# Side-chain replacements in a minibinder against a PRD domain-containing protein

A histidine, flanked by methionines along one helix, marks the site examined here on a PRD domain-containing protein from Bacillaceae. The binder is a 69-residue minibinder that meets it with two helices.

Target sequence: MNQIQLEEKLSILLTSRVITKNAFNTTLNTFVFLSEKLKKEVIKDSEMFWTHMAMALTRIKEGESEEVPANAIINEMYETPYKSAIEEVIDFIHSLAGLELPEGELVYFYLHLHKVIESNK

Starting binder: NPPSRRERRRQRRARRMLQRASELAGKEFAGIATEADRKAFAFLAEVLKIFFGLTDAEVEFGVEEELAQ

All structures and outcomes below are computed, so they are plausible predictions that no measurement has checked. Each candidate is made from, and compared with, the baseline, meaning the best design so far. Residues belong to the binder unless marked as the target's.

## R9E/F43V

Arg9, on helix 1, forms a salt bridge with target Glu64 and a hydrogen bond to the backbone of target Glu62. Phe43, on helix 2, rests against target Lys9, Ile12 and Leu13. If R9E/F43V is applied, predicted binding goes down.

The candidate has no reliable placement on the target. Charge repulsion and lost hydrophobic bulk are both plausible causes, and this pairing cannot separate them.

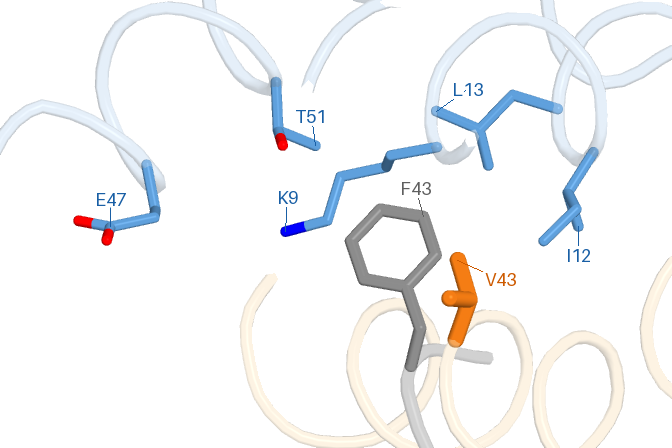
F43V beside target Lys9, Ile12 and Leu13, with the old side chain gray, the new one orange and target residues blue. Throughout, dashed lines are the polar contacts of just the one model drawn; some don't hold up in repeat predictions, and the text doesn't count them.

## R20Y

Arg20, on helix 1, only grazes target Ser16. Edited by R20Y, the binder is expected to bind about as strongly, so the baseline stays.

Tyr20 lies against target Thr15 and Ser16, while Arg9 gains packing with target Glu62 and Phe52 with target Met55. The added contacts bring no clear advantage.

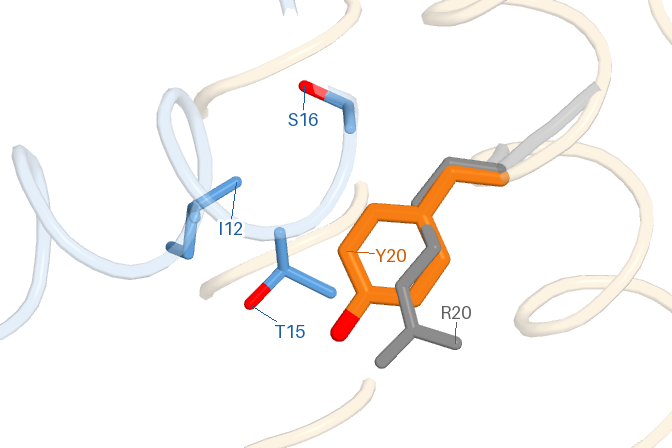
R20Y with target Ile12, Thr15 and Ser16.

## R6Y

Arg6, early in helix 1, lies along target Glu64, pairs with target Glu66 and hydrogen-bonds to the backbone of target Ser65. Of the baseline and the R6Y candidate, the better predicted binder is the baseline.

No dependable binding geometry emerges. Tyrosine removes a positive charge that probably suits this acidic loop.

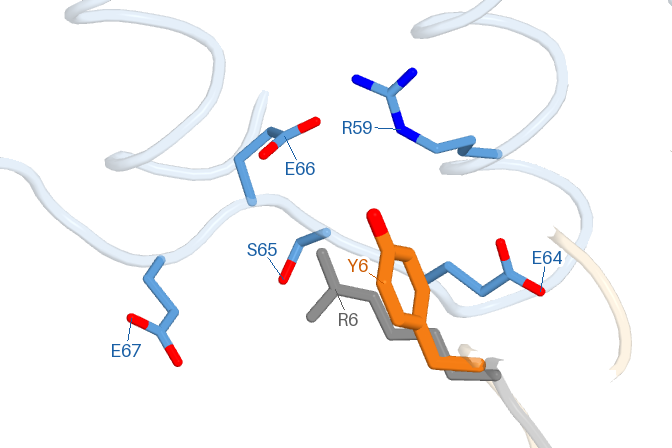
R6Y near target Glu64, Ser65 and Glu66.

## A14I/R20Y

Ala14, on helix 1, makes no lasting target contact, and Arg20 brushes target Ser16. With A14I/R20Y applied, predicted binding goes up, and both replacements enter the baseline.

Tyr20 covers target Ile12, Thr15 and Ser16, and Phe52 meets target Met55. Since R20Y alone is neutral, Ile14 appears to make the difference, at least alongside Tyr20. It has no steady target contact either, so it may act through the binder's own packing.

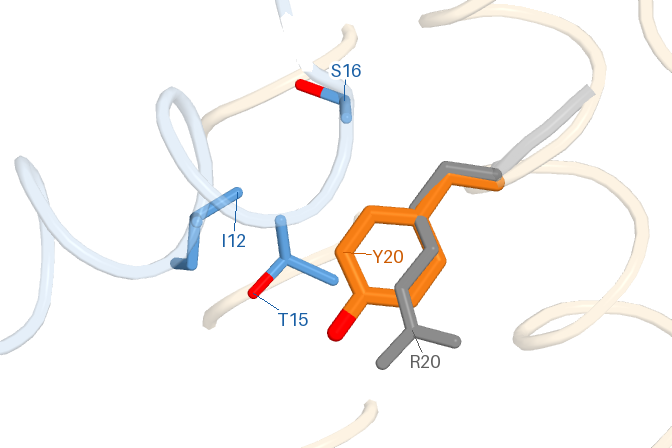
R20Y, from A14I/R20Y, with target Ile12, Thr15 and Ser16.

## R6K/Y20M

In this baseline, Arg6 only skims target Glu64, Ser65 and Glu66, while Tyr20 sits on target Ile12, Thr15 and Ser16. Edited by R6K/Y20M, the binder is predicted to bind far less strongly.

Its position on the target becomes uncertain. Lysine keeps the charge but lacks arginine's broad hydrogen-bonding group, and methionine lacks tyrosine's flat ring. Either loss could matter.

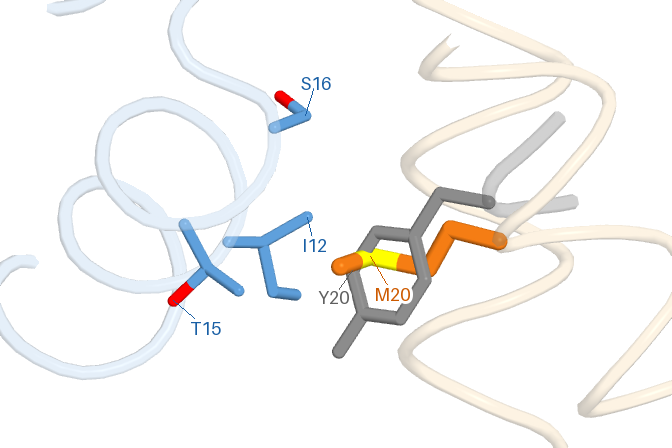
Y20M beside target Ile12, Thr15 and Ser16.

## R16E

Arg16, on helix 1, lies against target Arg17 and hydrogen-bonds to its backbone, despite their like charges. Between the baseline and R16E, the prediction favors the baseline.

Glu16 forms a salt bridge with target Arg17 but loses the backbone hydrogen bond. That bond, which a carboxylate cannot donate, may be worth more than an exposed charge pair.

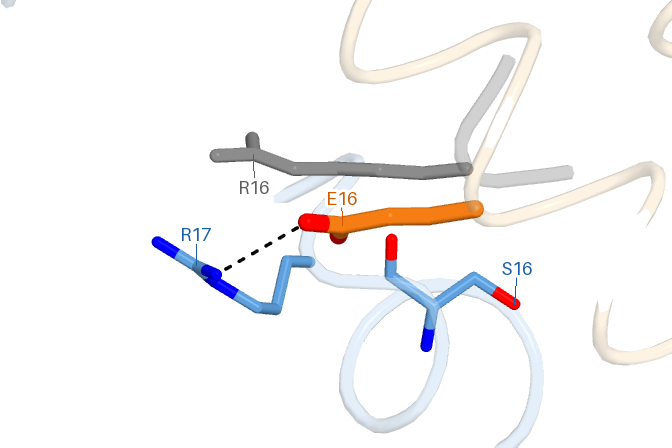
R16E with target Ser16 and Arg17.

## F29R

Phe29, on helix 1, has no persistent contact with the target. If F29R is applied, predicted binding rises sharply, and this candidate becomes the baseline.

Arg29 has no such contact either, so the interface does not explain the gain. A charged side chain may simply suit this part of the binder better than an aromatic ring.

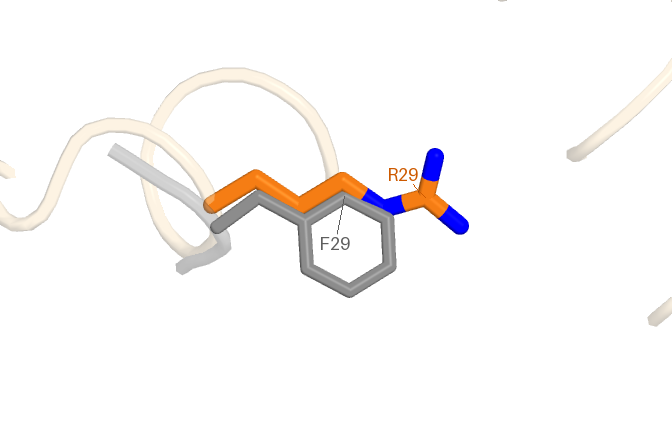
F29R, with no target residue near enough to draw.

## R16Y

Arg16 still holds the backbone of target Arg17. Edited by R16Y, the binder is expected to bind less strongly.

Tyr16 touches and hydrogen-bonds to target Arg17, and Val47 shifts from target Met55 to target Leu13. As with glutamate, removing the like-charge pairing does not help, which suggests that arginine's particular reach to the backbone matters.

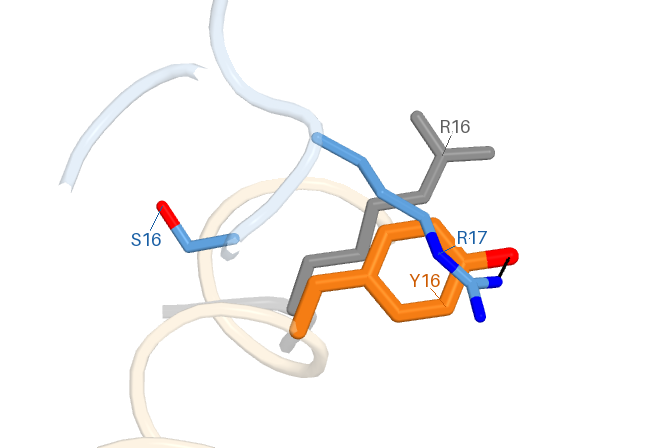
R16Y beside target Ser16 and Arg17.

## R6Q

Arg6 here donates a hydrogen bond to the backbone of target Ser65. Of the baseline and R6Q, the stronger modelled binder is the baseline.

Gln6 loses that bond and makes only glancing contact with target Glu64, while Val47 picks up target Leu13. Glutamine can donate hydrogen bonds, but probably lacks the length and charge for this loop.

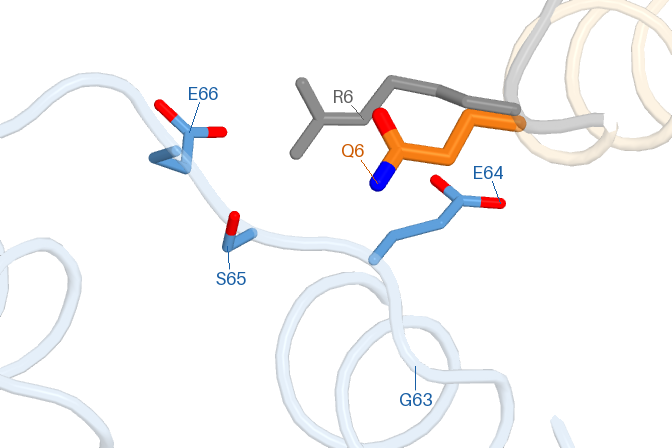
R6Q near target Glu64, Ser65 and Glu66.

## F51T

Phe51, on helix 2, nestles among target Met48, Thr51, His52 and Met55. If F51T is applied, predicted binding stays roughly flat, and the baseline keeps phenylalanine.

The threonine scarcely reaches target Met48 and Met55, and Val47 loses target Met55. Meanwhile, Arg13 meets target Arg59 and Gln19 hydrogen-bonds to target Arg17. These gains may compensate, or the ring may contribute less than its contacts suggest.

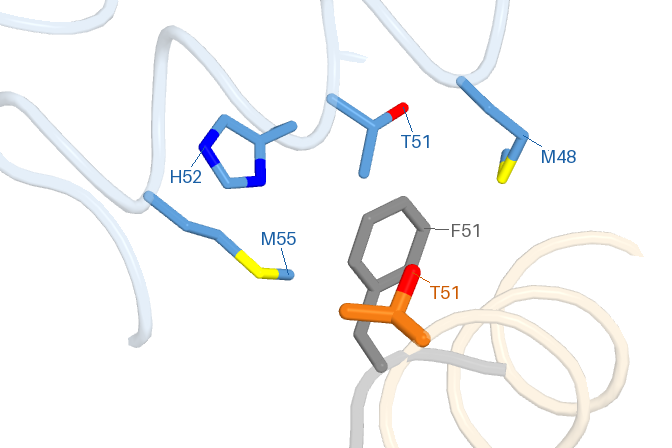
F51T with target Met48, Thr51, His52 and Met55.

## V47M

Val47, on helix 2, leans on target Met55. Edited by V47M, the binder is predicted to bind less strongly.

Met47 contacts target Thr51 instead, and Phe52 also loses target Met55. The longer side chain seems to disturb packing that compact valine allows.

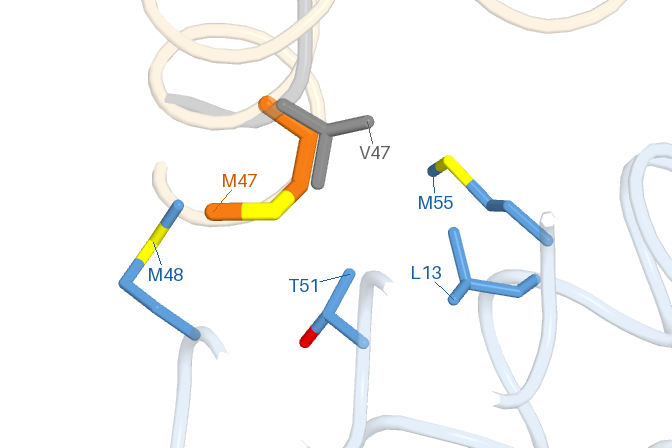
V47M among target Leu13, Met48, Thr51 and Met55.

## R9E

Arg9 lies against target Glu62 and forms a salt bridge with target Glu64. Of the baseline and R9E, the baseline is by far the better predicted binder.

Glu9 puts a negative charge beside target Glu62, making repulsion the likely cause. New contacts from Arg5 to target Glu64 and from Val47 to target Leu13 do not make up the loss.

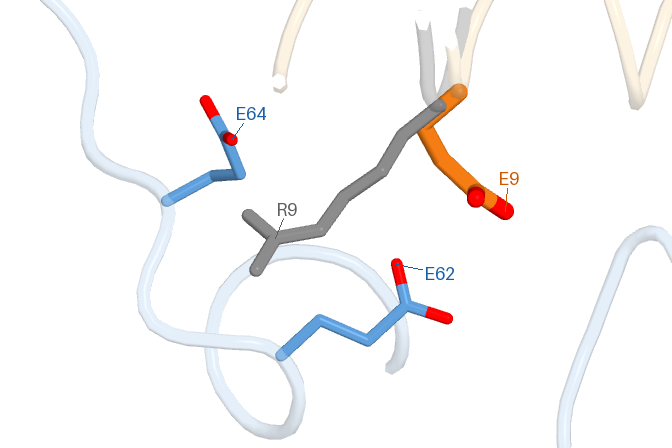
R9E beside target Glu62 and Glu64.

## F43N

Phe43 spans target Lys9, Ile12 and Leu13. If F43N is applied, predicted binding falls steeply.

The candidate finds no convincing bound arrangement. Small, polar asparagine is probably a poor cover for a patch formed by aliphatic side chains and a lysine's hydrocarbon stem.

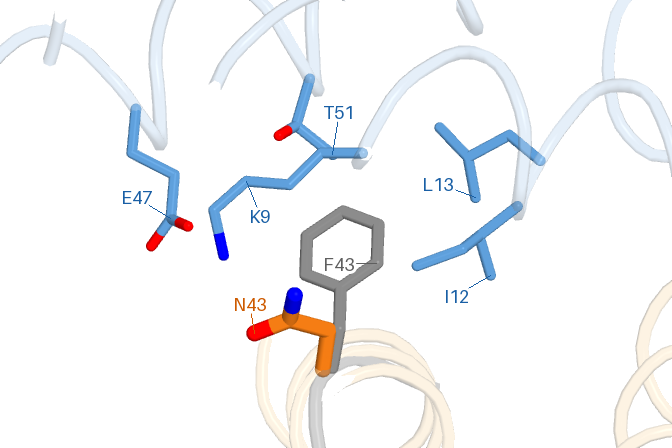
F43N laid onto the earlier design's pose, near target Lys9, Ile12 and Leu13.

## R13D

Arg13, on helix 1, forms salt bridges with target Glu62 and Glu64. Edited by R13D, the binder is expected to bind more strongly, and the replacement joins the baseline.

Asp13 sits against target Val18, Arg12 now pairs with target Glu62, and Arg9 reaches target Arg59. The aspartate may relieve charge crowding on this arginine-rich helix while a neighbor takes over the salt bridging.

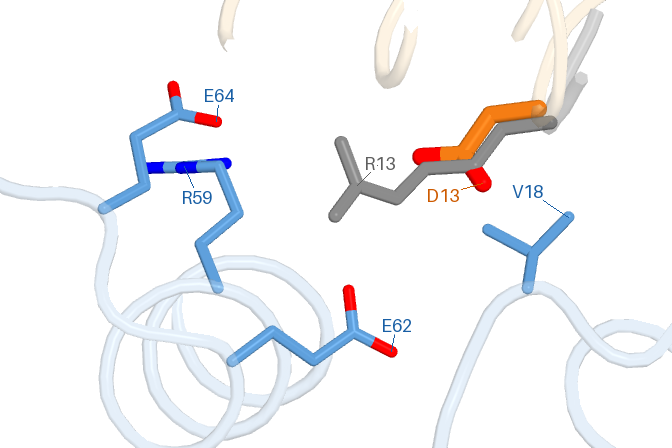
R13D with target Val18, Arg59, Glu62 and Glu64.

## M17L

Met17, on helix 1, touches target Val18. Of the baseline and M17L, neither is clearly the better predicted binder, so methionine stays.

Leu17 keeps the same contact, as might be expected from a similarly sized hydrophobic residue. Elsewhere, Ile50 gains target Met48 while Val47 loses target Met55.

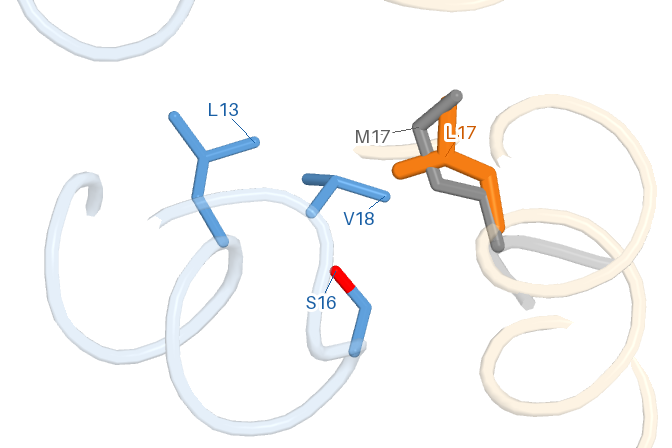
M17L near target Leu13, Ser16 and Val18.

## R6K/F43L

Arg6 now lightly touches target Glu66, and Phe43 remains on target Lys9, Ile12 and Leu13. With R6K/F43L applied, predicted binding drops sharply.

Although both replacements are conservative, the complex has no well-defined arrangement. Neither is tested alone, so the loss cannot be assigned to one of them.

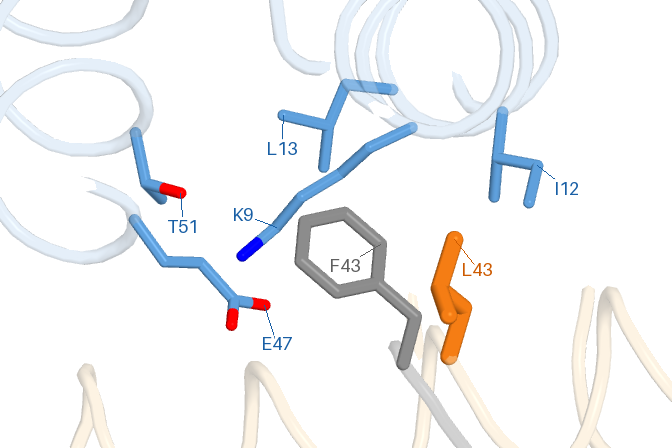
F43L beside target Lys9, Ile12 and Leu13.

## The design carried forward

The best design overall carries R13D/A14I/R20Y/F29R. It is predicted to bind far better than the start, with a confidently modelled interface.

Final binder: NPPSRRERRRQRDIRRMLQYASELAGKERAGIATEADRKAFAFLAEVLKIFFGLTDAEVEFGVEEELAQ

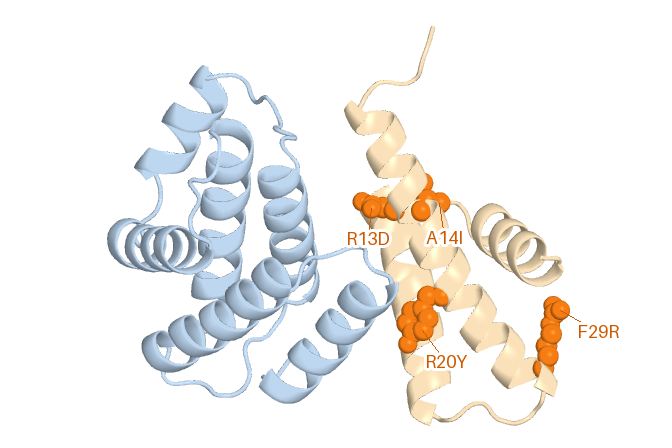
The whole final complex, with the target pale blue, the binder pale orange and side chains that differ from the start as orange spheres.

## What this target wants from a binder

On helix 1, the predictions favor arginine at positions 6 and 9, toward the acidic stretch from target Glu62 to Glu66, and at position 16, for the backbone of target Arg17. Position 17 accepts methionine or leucine against target Val18. Aspartate is preferred to arginine at 13, Tyr20 is favored together with Ile14, and arginine is much preferred to phenylalanine at 29, away from the interface.

On helix 2, they favor a hydrophobic face, with Phe43 over target Lys9, Ile12 and Leu13 and compact Val47 near target Met55. Ala40, Leu44 and Phe52 add contacts but are not varied, while position 51 tolerates threonine.

The clearest things to avoid are an acid at 9 and a small polar residue at 43, followed by tyrosine or glutamine at 6, glutamate or tyrosine at 16, and methionine at 47. Charge matching alone is an unreliable guide here, since predicted binding falls when position 16 gains a salt bridge and rises when position 13 gives up its own.